Q: What chemical problem does this site on TrmO, a tRNA methyltransferase from Rhodobacterales, pose?

A: Its strands and loops mix nonpolar patches with polar and charged groups, so a binder must cover the former while satisfying the latter. All structures and binding effects here are computed, not measured.

Q: The target sequence is: MLDKPLKDSEIATDIAVPRDATLGFVGHVETPWTRREDCPKQGRHDGPDCAIVLTPPWDAALAGIERFETLEVYLWFHLARRDLLVIDPSHGGGPRGVFALRSPVRPNPIAVSTVKLVARQGNRLIVRGLEAVNGTPLIDLKPGRCPRS

The starting design, an 85-residue minibinder that meets the target with helices 3 and 4, is: NKKSRELLAKLEELIERLEKEGSLEALEQLIDVFIEAFEIKDYFIAQEAWFAANYFAQEADKEEAYKILDRFNKVDKKYYEKLNQ

Can E59Q in the binder be regarded as beneficial for engaging the target?

A: No, it is predicted to be inconsequential, and is not kept. This helix 3 residue trades packing on target L2 for a backbone-to-backbone hydrogen bond with target M1, while binder Q47 loses its packing on target F25.

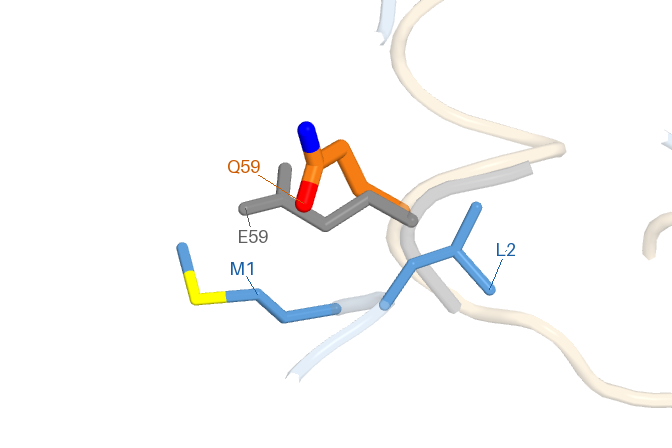
E59Q near target M1 and L2, with the old side chain gray, the new one orange and target residues blue. Here and below, any dashes link polar atoms that lie close in one sampled model; the text goes by what most predictions agree on, which may be fewer bonds.

Q: Briefly: Q58D and binding?

A: Predicted binding is greatly impaired. In helix 3, Q58 hydrogen-bonds to the backbone of target T34 and packs on target L79. The variant has no reliable pose, perhaps because aspartate is shorter and cannot donate a hydrogen bond.

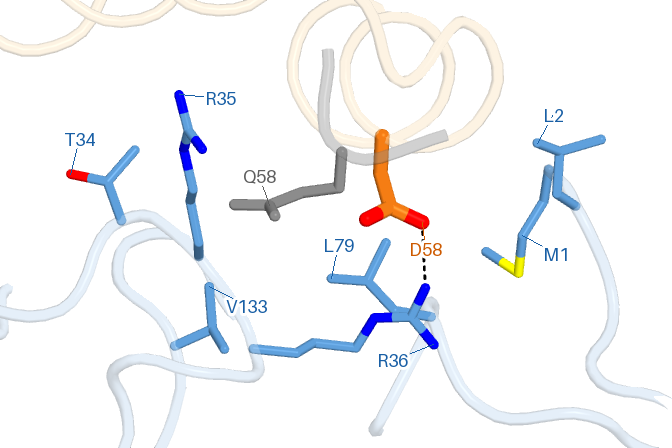
Q58D beside target T34, L79 and V133.

Q: Describe the change in predicted affinity from S23D+E59Q.

A: It holds about steady, so the starting design stays. Loop position 23 has no stable target contact either way, and Q59 only grazes target M1, L2 and L79.

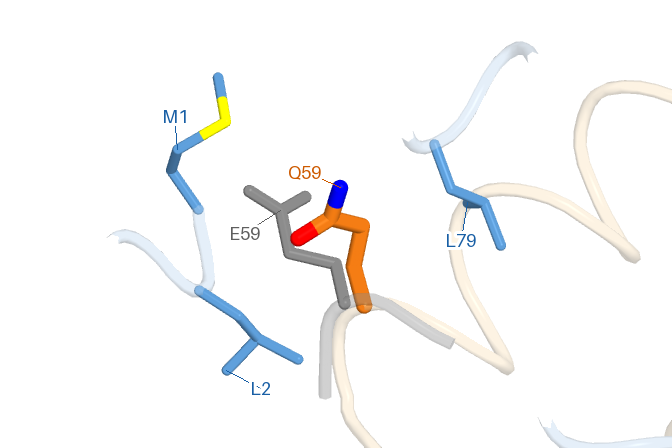
E59Q with target M1, L2 and L79.

Q: Is D70Y+D76Y likely to make the binder stickier?

A: No, it is predicted to be less sticky, with no dependable pose. In helix 4, D70 only brushes target T34, while D76 hydrogen-bonds to target H28 despite the like charge of target E30 nearby. Losing that bond or adding bulky rings could be responsible.

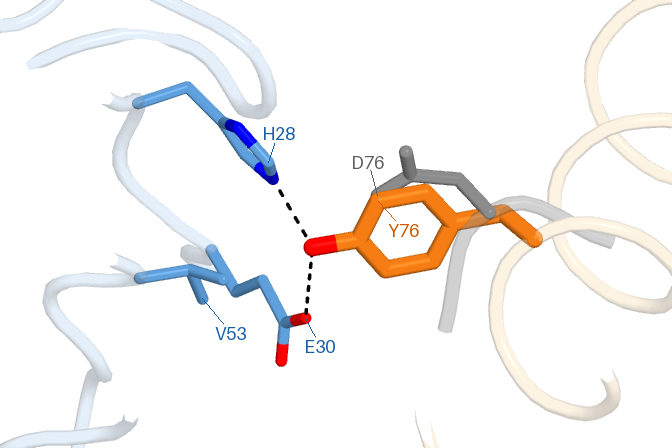
D76Y beside target H28, E30 and V53.

Q: Is Q58E+L83I predicted to bind better, worse or the same as the running best?

A: Much worse, and its placement is uncertain. Glutamate has glutamine's reach but lacks its donor group, which fits a need for the amide at 58. However, L83 in helix 4 packs on target P56, and a branched isoleucine could also disturb that.

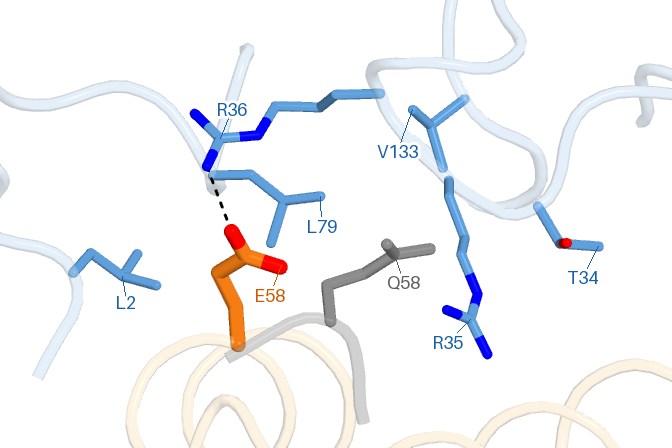
Q58E near target T34, R35 and L79.

Q: Does N54V+A60T leave predicted affinity intact?

A: It actually increases, making this the running best. In helix 3, N54 skims target N134 and G135, and V54 also brushes target H78; position 60 has no stable contact. Binder Y66 gains packing on target T34, and binder D61 is no longer close to the like-charged target E37. Valine may suit a partly covered spot, but neither substitution is isolated.

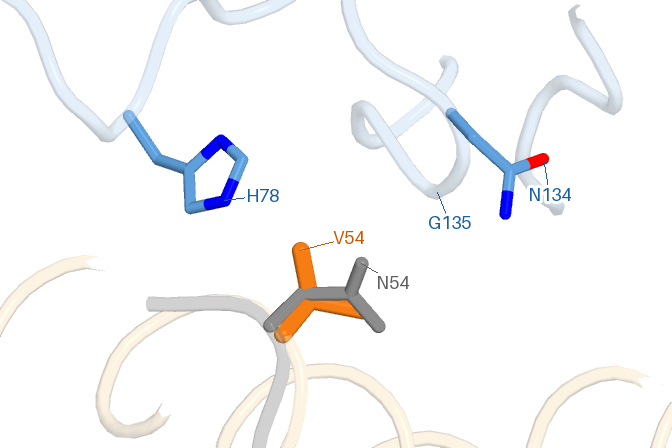
N54V beside target H78, N134 and G135.

Q: On this background, can E59Q be regarded as beneficial?

A: Yes, it is predicted to help, and joins the running best. E59 grazes target L2, and Q59 merely grazes target M1 and L79. Next door, though, binder Q58 gains hydrogen bonds to target H78 and the backbone of target N134, plus packing on target V133. The benefit seems indirect and, given the earlier neutral results, dependent on context.

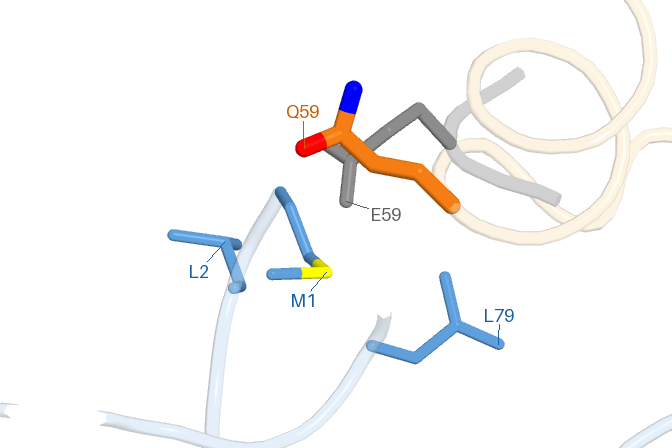
E59Q alongside target M1, L2 and L79.

Q: Briefly: F51P and binding?

A: Predicted binding is severely impaired, with no credible pose. F51 packs on target F25, H28 and P137. Proline removes that aromatic surface and probably distorts helix 3, since it lacks a backbone NH.

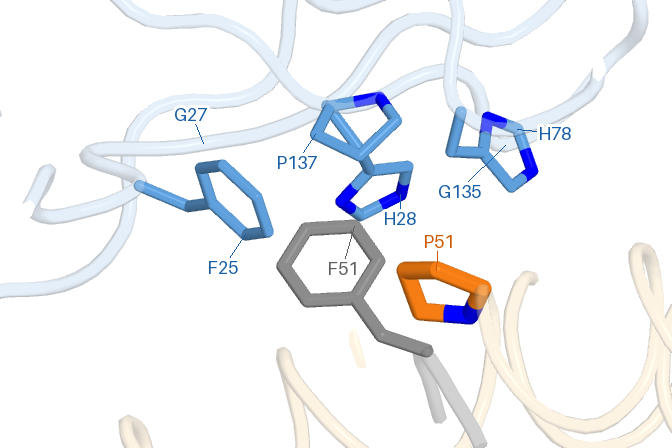
F51P facing target F25, H28 and P137.

Q: Describe the change in predicted affinity from Q47E+D76V.

A: It falls sharply. Q47, in helix 3, hydrogen-bonds to target T55 and the backbone of target F25, packing on both. E47 still packs on T55 but bonds to target H28 instead, while V76 loses touch with the target. Binder Q58 also loses target H78 and V133. New packing of binder W50 on target N134 apparently cannot make up for the disrupted polar network.

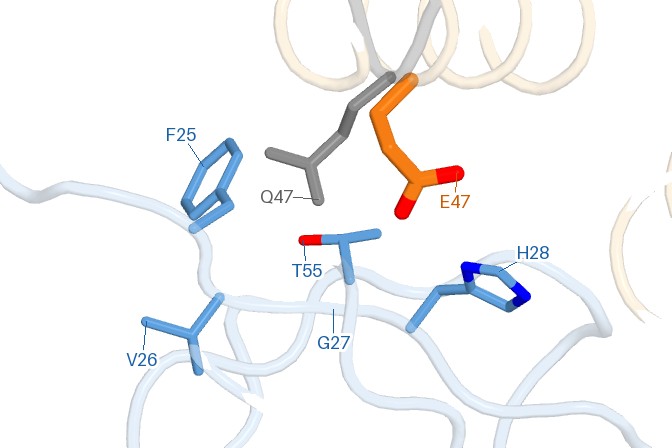
Q47E among target F25, H28 and T55.

Q: Is E21T likely to make the binder stickier?

A: No, predicted binding is about unchanged, and it is not kept. This helix 1 position has no lasting target contact either way. Binder Y55 loses packing on target L79, with little apparent cost.

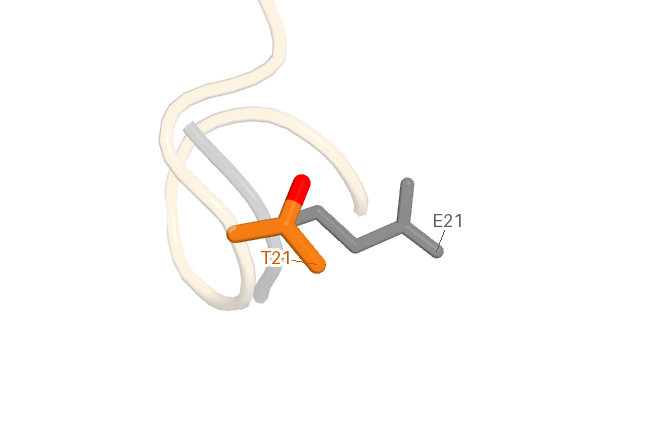
E21T, with no target residue close enough to draw.

Q: Is Q47I+W50Y predicted to be better, worse or the same as the running best?

A: Far worse, without a trustworthy pose. Isoleucine cannot make Q47's side-chain hydrogen bonds, and tyrosine replaces the larger W50 ring, which lies on target H28 and G135 from helix 3. This variant alone cannot apportion the loss.

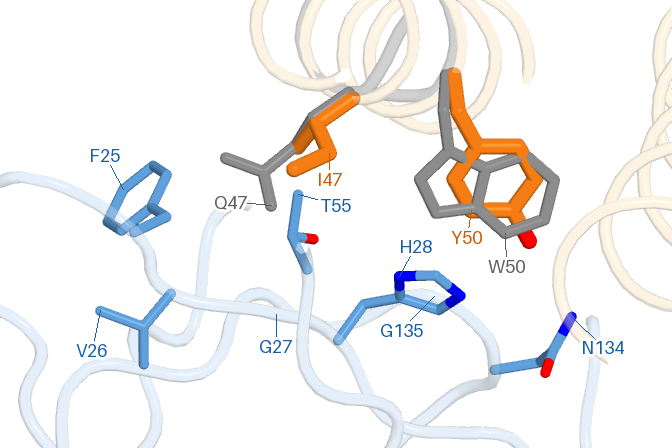
Q47I+W50Y laid onto the earlier design's pose, near target F25, H28, T55 and G135.

Q: Does Q58V+D76N leave predicted affinity intact?

A: No, it drops. V58 still packs on target L79 but loses Q58's bonds to target T34, H78 and N134 and its packing on V133. Binder V54 also comes off target G135. N76 retains the bond to target H28 without the charge conflict, so position 58 is the likelier cause.

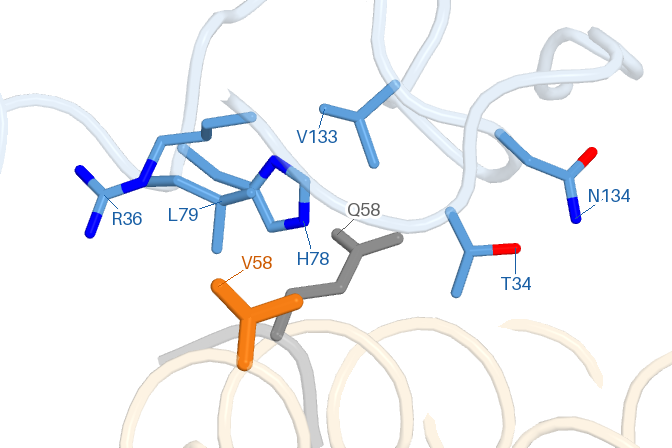
Q58V with target T34, H78, L79, V133 and N134.

Q: Can W50F+Y66F be regarded as beneficial?

A: No, it is predicted to be highly detrimental, and no pose is convincing. W50 covers target H28 and G135, while Y66 in helix 4 packs on target T34 and R35. Both positions stay aromatic but lose a polar group, which may matter at either.

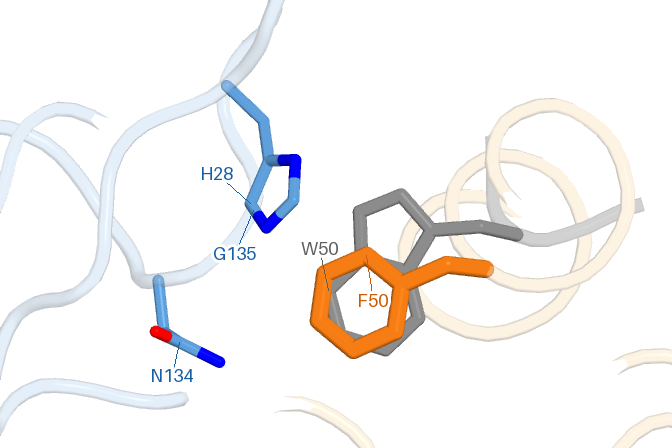
W50F near target H28, N134 and G135.

Q: Briefly: D76N+Y80R and binding?

A: Predicted binding is strongly impaired. Like Y80 in helix 4, R80 packs on target H28 and V53 and bonds to target T55, though it no longer packs on T55. N76 now only grazes H28. Binder W50 loses target G135, and binder N73 loses its bond to target N134. A flexible arginine may support this face less well than a flat ring.

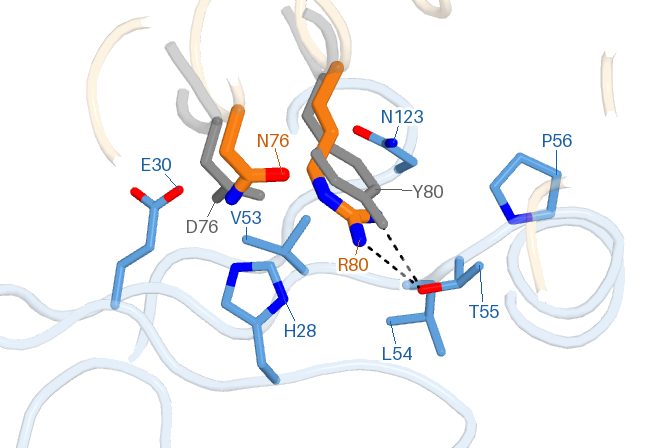
D76N+Y80R beside target H28, E30, V53 and T55.

Q: Describe the change in predicted affinity from K77R+Y80E.

A: It falls steeply, leaving no reliable pose. Arginine at 77, in helix 4, preserves the positive charge that sits near target R124. Glutamate at 80 removes the ring from target H28, V53 and T55, plausibly the larger disruption.

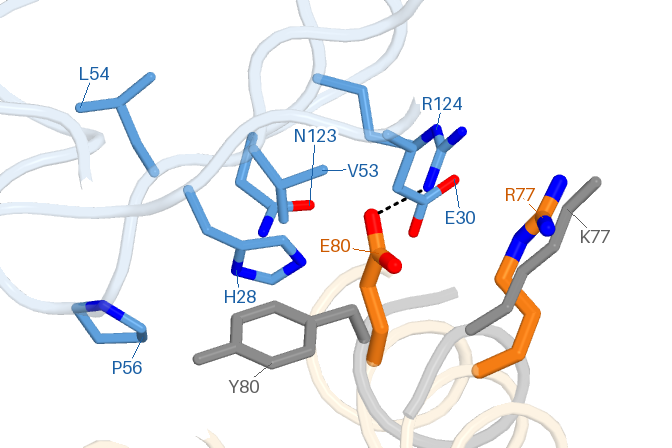
K77R+Y80E near target H28, V53 and R124.

Q: Is Q47N+V54N likely to make the binder stickier?

A: No, it is predicted to be far less sticky, with its position unresolved. Asparagine at 47 keeps the amide but may fall short of target F25 and T55. At 54, the original polar residue replaces a valine now packed on target G135. Either could contribute.

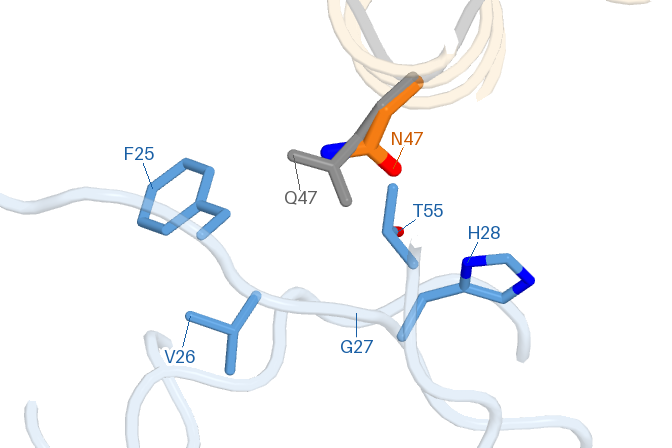
Q47N with target F25, H28 and T55.

Q: Is L8R+W50Y predicted to be better, worse or the same as the running best?

A: Better, and both are kept. Position 8, in helix 1, has no stable target contact before or after. Y50 packs on target H28 and G135 as tryptophan did, and binder F44 gains packing on target T55, P57 and W58. The smaller ring might let helix 3 settle differently, though L8R may contribute. Tyrosine's acceptance here points toward Q47I as the problem in Q47I+W50Y.

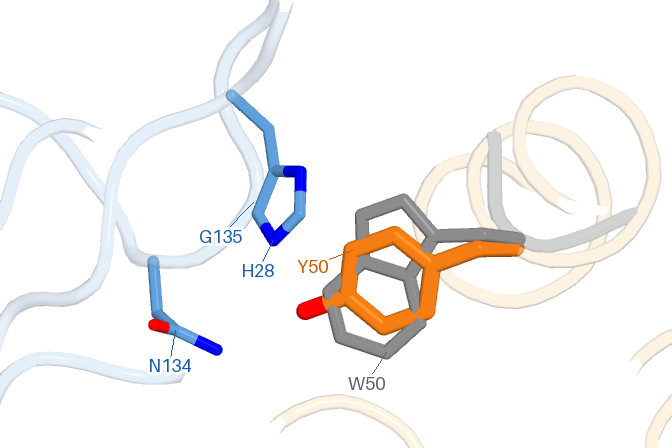
W50Y beside target H28, N134 and G135.

Q: Which design is best overall?

A: The one carrying L8R+W50Y+N54V+E59Q+A60T, which has a confidently modelled interface and is predicted to bind far better than the start.

Its sequence is: NKKSRELRAKLEELIERLEKEGSLEALEQLIDVFIEAFEIKDYFIAQEAYFAAVYFAQQTDKEEAYKILDRFNKVDKKYYEKLNQ

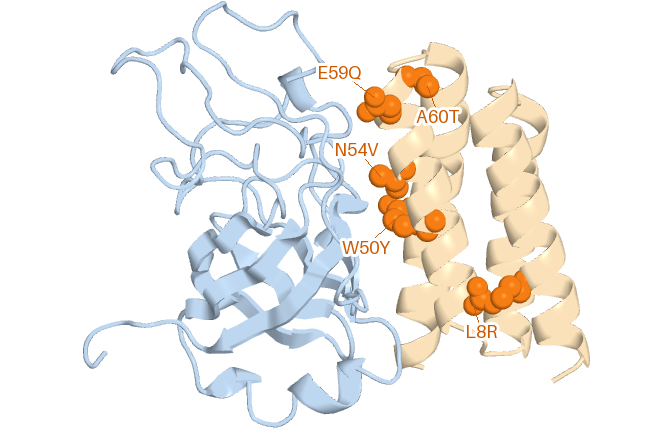
The final complex, with the target pale blue, the binder pale orange and side chains that differ from the start as orange spheres.

Q: What does this target want from a binder?

A: The predictions favor aromatic rings around target H28: phenylalanine at binder position 51, tyrosine at 80, and tyrosine or tryptophan at 50. Binder F44 extends the packing to target P57 and W58, and V54 covers target G135.

They also favor glutamines at binder positions 47 and 58, long enough to reach the target's backbone and able to both donate and accept hydrogen bonds. Every variant replacing either fares worse. Binder D76 is best retained for its bond to target H28, although it never changes alone. Neutral Q59 helps only once V54 and T60 are present.

The predictions argue against proline within helix 3, shorter, acidic or nonpolar replacements for the glutamines at 47 and 58, and charged residues at 80. Only Q58D and F51P isolate a loss, so the other warnings rest on paired substitutions.